Editing a nanobody against ribosomal protein bL21

The target was the bacterial large ribosomal subunit protein bL21: MYAILETGGLQFKVTKGEVLKIPKLGTEPKEEVVFEKILLAAEKDKILIGKPYIKGAKVTAEVLANGKSPKVIVFKFKRRVKYRRKRGHRQDYTEIKINEIKLPKA

The starting binder was a 124-residue nanobody: QVQLQESGGGLVQAGGSLRLSCAASGRTFSLLTMGWFRQAPGKEREFVAAINLVRGKTYDADSVKGRFAISRDNAKNTVYLQMNSLKPEDTAVYYCAAARISRKRLPERRVNYWGQGTQVTVSS

This is the structural model for those sequences.
Amino acid sequence: MYAILETGGLQFKVTKGEVLKIPKLGTEPKEEVVFEKILLAAEKDKILIGKPYIKGAKVTAEVLANGKSPKVIVFKFKRRVKYRRKRGHRQDYTEIKINEIKLPKA
Amino acid sequence: QVQLQESGGGLVQAGGSLRLSCAASGRTFSLLTMGWFRQAPGKEREFVAAINLVRGKTYDADSVKGRFAISRDNAKNTVYLQMNSLKPEDTAVYYCAAARISRKRLPERRVNYWGQGTQVTVSS
Repeated sequence: MYAILETGGLQFKVTKGEVLKIPKLGTEPKEEVVFEKILLAAEKDKILIGKPYIKGAKVTAEVLANGKSPKVIVFKFKRRVKYRRKRGHRQDYTEIKINEIKLPKA
Repeated sequence: QVQLQESGGGLVQAGGSLRLSCAASGRTFSLLTMGWFRQAPGKEREFVAAINLVRGKTYDADSVKGRFAISRDNAKNTVYLQMNSLKPEDTAVYYCAAARISRKRLPERRVNYWGQGTQVTVSS
């Protein structure tokens, strides 16, 4: 079973027990948090698709750490503006471990 | 916004039992924890018990372990605190608390919503 959650303006495919880094939350290590913006969930042969979010779906996760990523040199995404401008920049992140993917009752 | 309404406080003799209720209303979907704090006269507010609203796991303060039990009724967004073997030192105002996060011992600073409190008085 997996879900696609939205946080920090980005989407992440997640499964129970998975560890991933997401944009920083205002949270501390050992806290559990909940994500309510669930775009899609798949369980065995069943797929739920949100409009845009699945009502009643939740993903919970344990916060493992907060940190800053290594420097990233951003290459322009728009072809009309390409520059080697700002040196790299570090993005704040929160590392989480997925605890539960809870779906609404059918 | 979430509103919390406690009930069930009162006067009880030492050794007696009392059951507190807390009903949550409003935008309760985002809550991950509900629980109880208490404040005795002249003391700081302290954690009593909490329950994780998704997994159902409970946490109790050492001072009440074995005597108090927290539980919930999902159908009514209601949390209960069963208080047994009450002692005079359990006399306090009991506050329902709700949070968008969960932790073994919910720190007061992480509480997002408070009830107005209900008085529990345990006479000798």

The site was rich in glutamate. On the target, Glu31, Glu32, Val33, Val34, Lys58 and Thr60 lay in strands, with Glu28, Glu36 and Lys37 in adjoining loops. The nanobody met this surface with its three binding loops, CDR1, CDR2 and CDR3. Residues are numbered sequentially along each chain, without an antibody scheme.

Every structure and every gain or loss described here was computed, not measured. Each round edited the incumbent, the best design so far, and was compared with it.

Round 1 changed Leu31 to Glu in CDR1, and Asn52 to Ser and Arg55 to Lys in CDR2. Predicted affinity was far lower, with no reliable pose. Leu31 had only grazed target Lys58, but Asn52 had hydrogen-bonded to target Glu32 and Arg55 had formed a salt bridge with it. Shorter replacements may not have reached that carboxylate, though no single edit could be blamed. The starting design remained the incumbent.

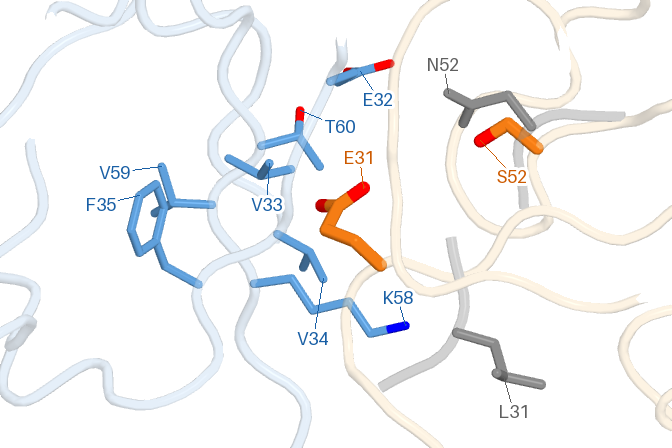
Leu31 to Glu and Asn52 to Ser, overlaid on the incumbent's pose near target Glu32 and Lys58, with old side chains gray, new ones orange and target residues blue. In every panel, a dashed line is a polar contact in that particular model; only those that persist from model to model count as bonds in the text.

Round 2 combined Phe29 to Tyr (CDR1), Arg55 to Ser and Arg105 to Tyr (CDR3). The predicted effect was strongly negative, and the placement uncertain. Phe29 had packed against target Glu36, Gly56 and Lys58, while Arg105 had no stable contact. Serine could not replace Arg55's salt bridge to target Glu32, one plausible cause among these discarded edits.

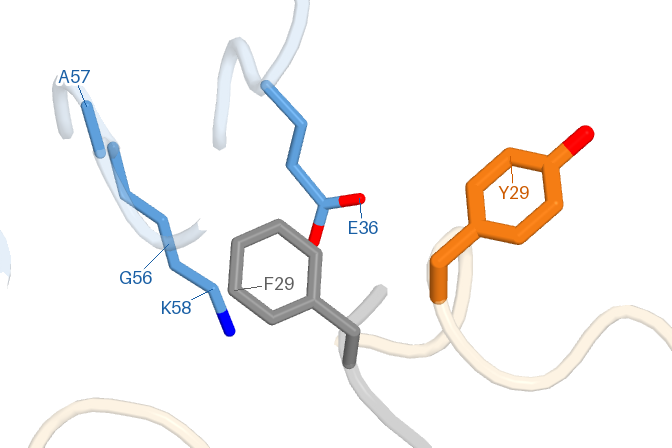
Phe29 to Tyr beside target Glu36, Gly56 and Lys58.

Round 3 changed only Arg103 to Lys, in CDR3, and was expected to reduce affinity greatly. The arginine had bridged target Glu28 and Glu31; the variant could not be placed with confidence. Lysine kept the charge, which suggested that arginine's reach or its broad, hydrogen-bonding guanidinium group also mattered. Arg103 stayed.

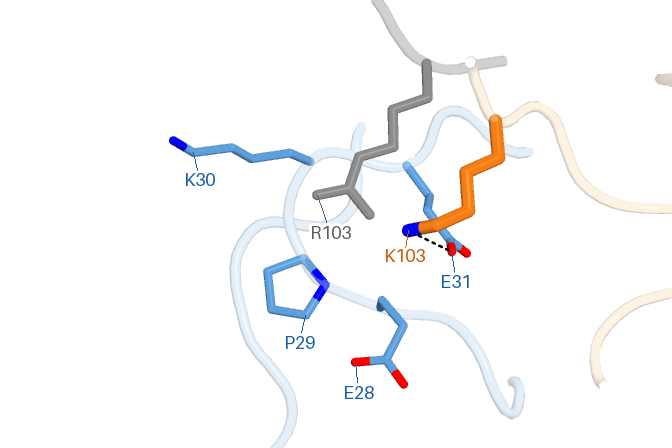
Arg103 to Lys near target Glu28 and Glu31.

Round 4 brought Phe29 to Glu, Val54 to Leu (CDR2) and Arg103 to Pro. Predicted affinity fell far below the incumbent's, without a dependable pose. Val54 had rested on target Thr60, where leucine added bulk. Proline removed Arg103's charge and constrained the backbone, which alone might have sufficed, given round 3. None was kept.

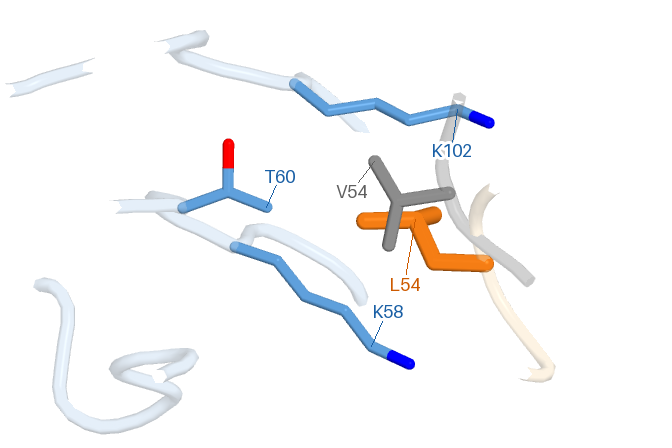
Val54 to Leu near target Lys58, Thr60 and Lys102.

In round 5, Leu32 to Gly in CDR1 had a large negative predicted effect. Leucine had packed against target Glu32 and Val33. No trustworthy pose emerged, but glycine presumably gave up that nonpolar contact and loosened the loop. Leucine was retained.

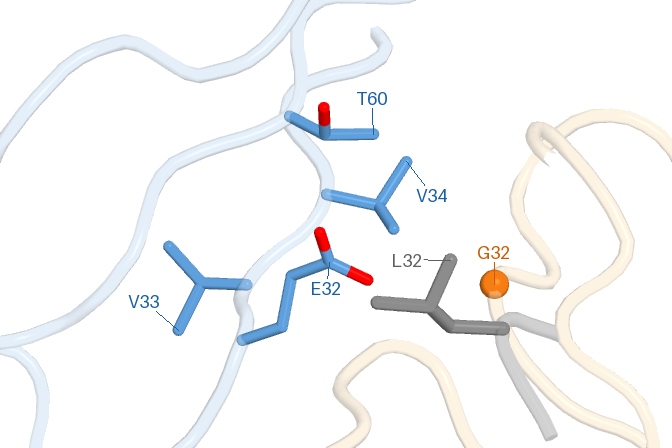
Leu32 to Gly beside target Glu32, Val33 and Val34.

Round 6 replaced Arg110 with Tyr in CDR3, and predicted affinity was much lower. Arginine had packed against target Glu31, formed a salt bridge with it and hydrogen-bonded to the backbone of target Gly26. A neutral ring probably could not do all of that, although the variant's position was unresolved. The edit was dropped.

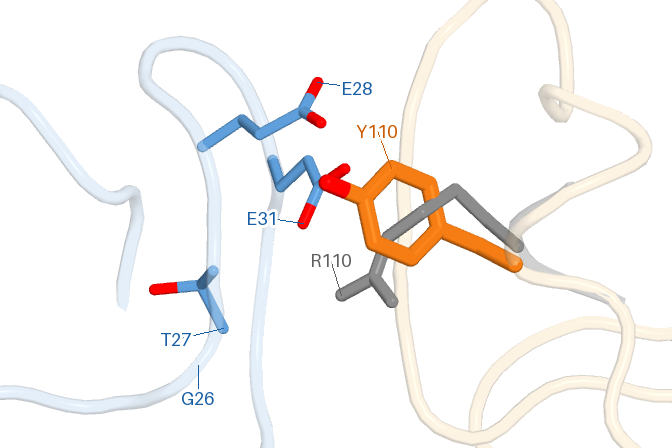
Arg110 to Tyr, overlaid on the incumbent's pose near target Gly26 and Glu31.

Arg109 to Ala, the CDR3 edit of round 7, was expected to reduce affinity sharply. It removed a salt bridge to target Glu28 and left no credible pose. Arg103 also paired with that glutamate, yet apparently could not compensate, so Arg109 stayed.

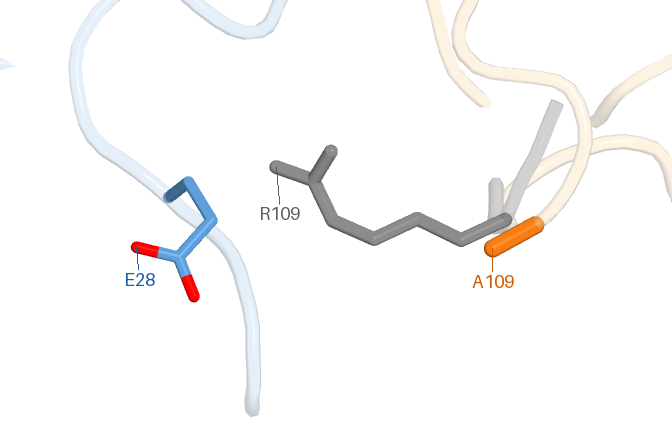
Arg109 to Ala beside target Glu28.

Round 8 joined Phe29 to Tyr with two CDR3 edits, Arg100 to Asn and Arg109 to Leu. The predicted effect was heavily negative and the binding mode uncertain. Arg100 had merely brushed target Val33 and Val34. Leucine, like alanine, offered no charge to target Glu28, a likely contributor, though the edits were not separated. All were set aside.

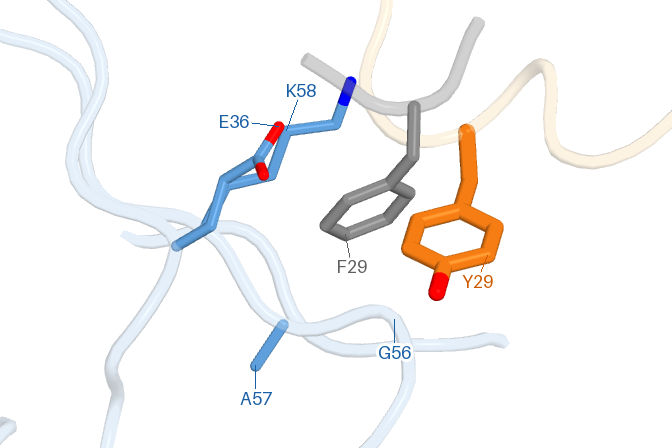
Phe29 to Tyr near target Glu36 and Lys58.

Round 9 changed Arg55 to Ser, Arg103 to Ser and Arg110 to Tyr. Predicted affinity was far lower, with no convincing pose. These arginines had paired with target Glu32, Glu28 and Glu31, so the loss probably reflected stripping positive charge from a face that met an acidic patch. The incumbent stood.

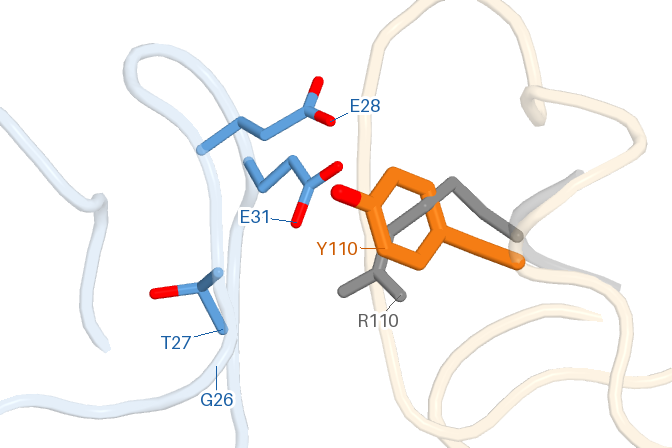
Arg110 to Tyr, overlaid on the incumbent's pose beside target Gly26, Glu28 and Glu31.

In round 10, Ser102 to Ala in CDR3 had a strongly negative predicted effect. Serine's contact had been a backbone-to-backbone hydrogen bond with target Glu32, which alanine could in principle also make. The variant had no reliable pose, and the contacts did not explain why. It was discarded.

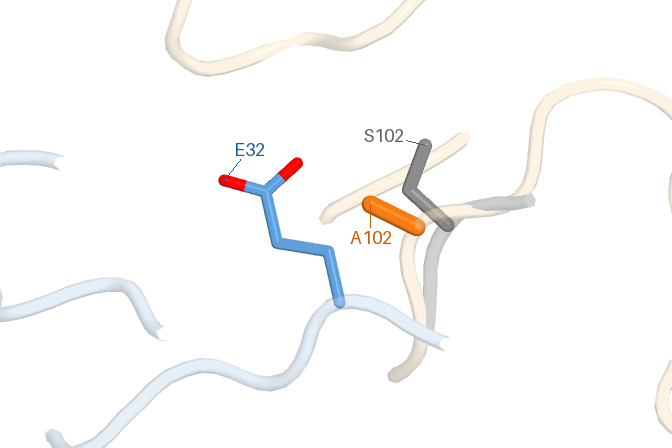
Ser102 to Ala, overlaid on the incumbent's pose beside target Glu32.

Round 11, Val54 to Ala, was expected to reduce affinity substantially. Valine's branched side chain had packed on target Thr60, and a lone methyl group may have been too small to do so. The pose became doubtful, and valine was kept.

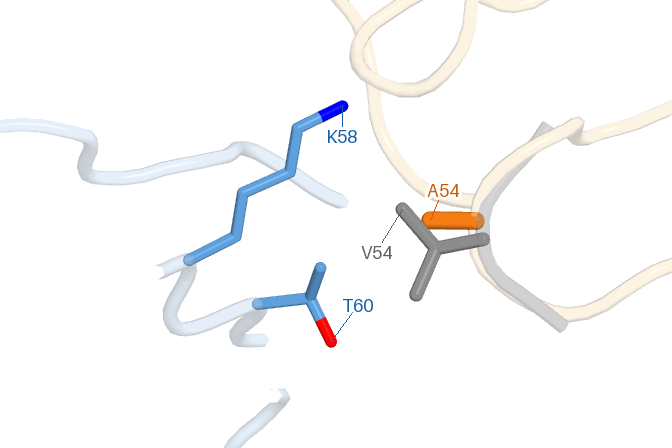
Val54 to Ala, overlaid on the incumbent's pose near target Lys58 and Thr60.

Round 12 changed Phe29 to Asp, and predicted affinity was higher. Aspartate kept the backbone hydrogen bond to target Lys58 and still packed on target Glu36, but lost the ring's packing on Gly56 and Lys58. Meanwhile, binder Leu32 gained contact with target Val34. The smaller residue may have let CDR1 settle more closely against the strand. This design became the incumbent.

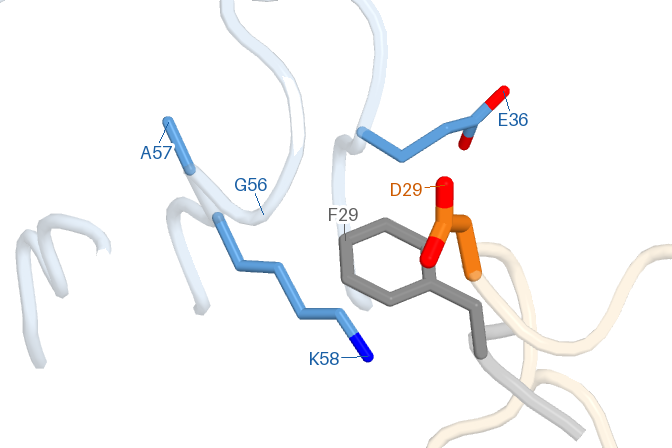
Phe29 to Asp beside target Glu36, Gly56 and Lys58.

In round 13, Leu32 to Val gave much lower predicted affinity. Leucine by then lay against target Glu32, Val33 and Val34. Valine is also nonpolar but shorter, so, as with glycine, lost reach was a reasonable inference, though there was no secure pose to confirm it. Leucine remained.

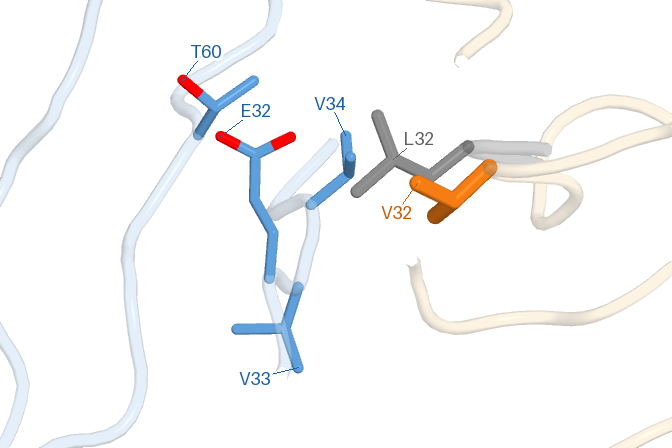
Leu32 to Val against target Glu32, Val33 and Val34.

Round 14 changed Ser102 to Leu, with a large negative predicted effect. Leucine, like alanine, retained the backbone groups that had bonded to target Glu32, yet the complex could not be modelled confidently. Again the contacts offered no explanation, and the edit was not kept.

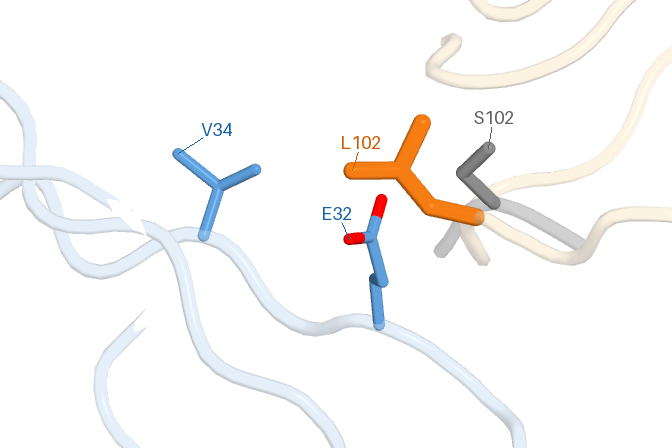
Ser102 to Leu near target Glu32 and Val34.

Round 15 tried Asn52 to His, which was expected to reduce affinity greatly. Asparagine had hydrogen-bonded to target Glu32. Histidine can also donate a hydrogen bond, but its larger ring may not have suited the loops as they then stood. The pose was uncertain, and the incumbent was unchanged.

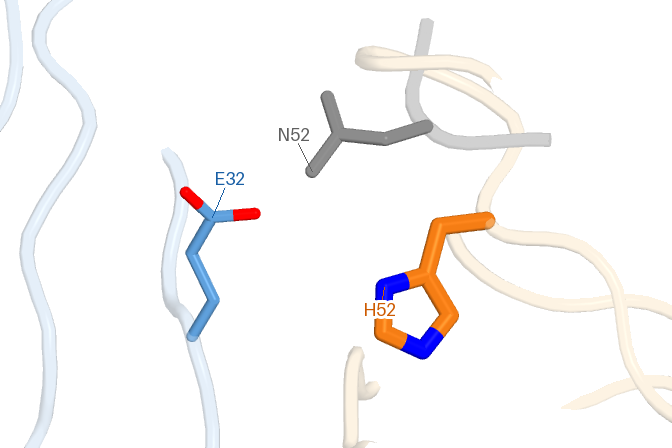
Asn52 to His beside target Glu32.

In round 16, Ser102 to Phe had a positive predicted effect. The backbone hydrogen bond to target Glu32 persisted, while binder Arg103 lost its salt bridge to target Glu31. The ring made no new target contact that would explain the gain. Nor would greasiness or size alone, given the leucine result; an aromatic effect on loop shape was only a possibility. Phe102 joined Asp29 in the incumbent.

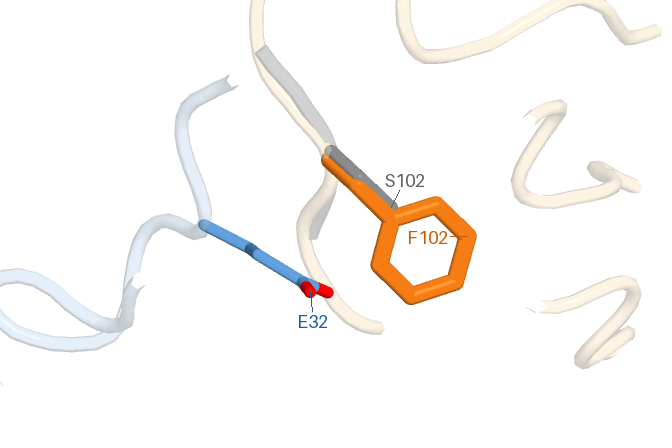
Ser102 to Phe beside target Glu32.

Round 17 combined Leu32 to Phe with Ile101 to Leu and Phe102 to Leu in CDR3. Predicted affinity was far lower, and no dependable pose was found. A ring at 32 might have crowded target Glu32 through Val34, and leucine at 101 might have disturbed isoleucine's packing on target Glu31. Leucine at 102 had also fared badly alone. The causes could not be separated, and none of the edits was kept.

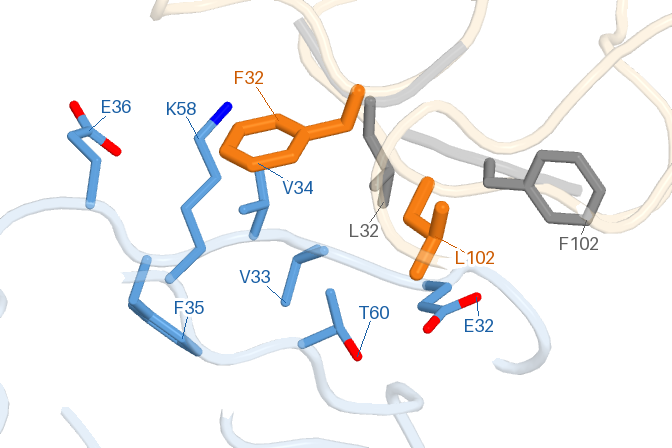
Leu32 to Phe and Phe102 to Leu, overlaid on the incumbent's pose near target Glu32, Val33 and Val34.

Round 18 made Ser30 to Arg in CDR1, Asn52 to His and Arg105 to Pro. Together they were expected to enhance affinity. Ser30, initially hydrogen-bonded through its backbone to target Glu36, by then only skimmed Val34 and Glu36. Arginine packed on Glu36 and formed a salt bridge with it. His52 kept the hydrogen bond to target Glu32 and added packing, while Pro105, like the arginine before it, had no lasting contact.

Like charges also came close: binder Arg30 to target Lys37, and binder Asp29 to target Glu36. The new salt bridge may have outweighed them, but no edit could be credited alone. Histidine's contrast with round 15 suggested that its effect depended on the other edits, including Phe102. All three were carried forward.

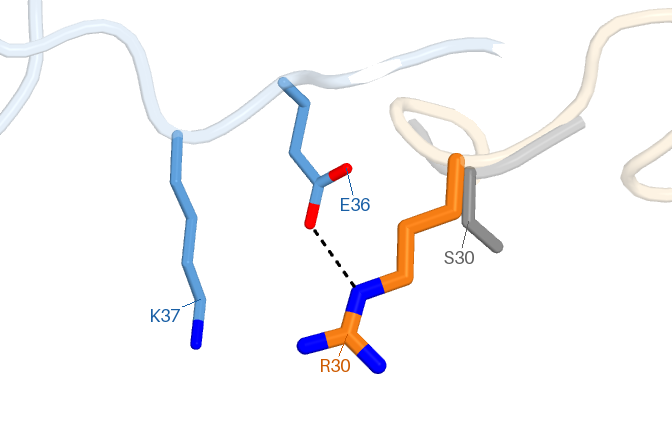
Ser30 to Arg beside target Glu36 and Lys37.

That design was the best overall. It carried Asp29, Arg30, His52, Phe102 and Pro105, with a confidently modelled interface and far higher predicted affinity than the start.

Its sequence was: QVQLQESGGGLVQAGGSLRLSCAASGRTDRLLTMGWFRQAPGKEREFVAAIHLVRGKTYDADSVKGRFAISRDNAKNTVYLQMNSLKPEDTAVYYCAAARIFRKPLPERRVNYWGQGTQVTVSS

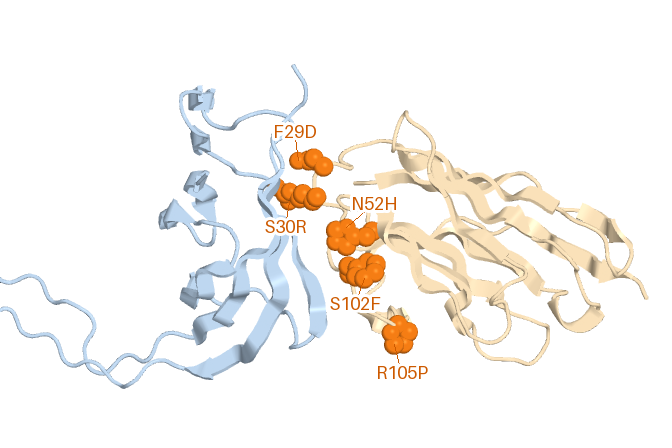
The whole final complex, with the target pale blue, the binder pale orange and side chains that differ from the start as orange spheres.

The predictions favored a binder that met the target's glutamates with arginines: Arg103 and Arg109 at Glu28, Arg110 at Glu31, Arg55 at Glu32 and Arg30 at Glu36. The evidence was clearest for 103, 109 and 110, each tested alone. Target Glu32 also took hydrogen bonds from the side chain at binder position 52 and the backbone at 102.

Among these polar contacts, the models preferred aliphatic side chains of particular sizes: Leu32 over target Glu32 through Val34, and Val54 on target Thr60 and Lys102. Ile101, on target Glu31, was never tested alone. Binder position 29 did better with aspartate than phenylalanine while keeping its backbone bond to target Lys58, and 102 did best with phenylalanine.

The predictions argued against neutralizing the interface arginines, substituting lysine at 103, shrinking Leu32 or Val54, and placing alanine or leucine at 102. They favored histidine at 52 only in the company of the other late edits.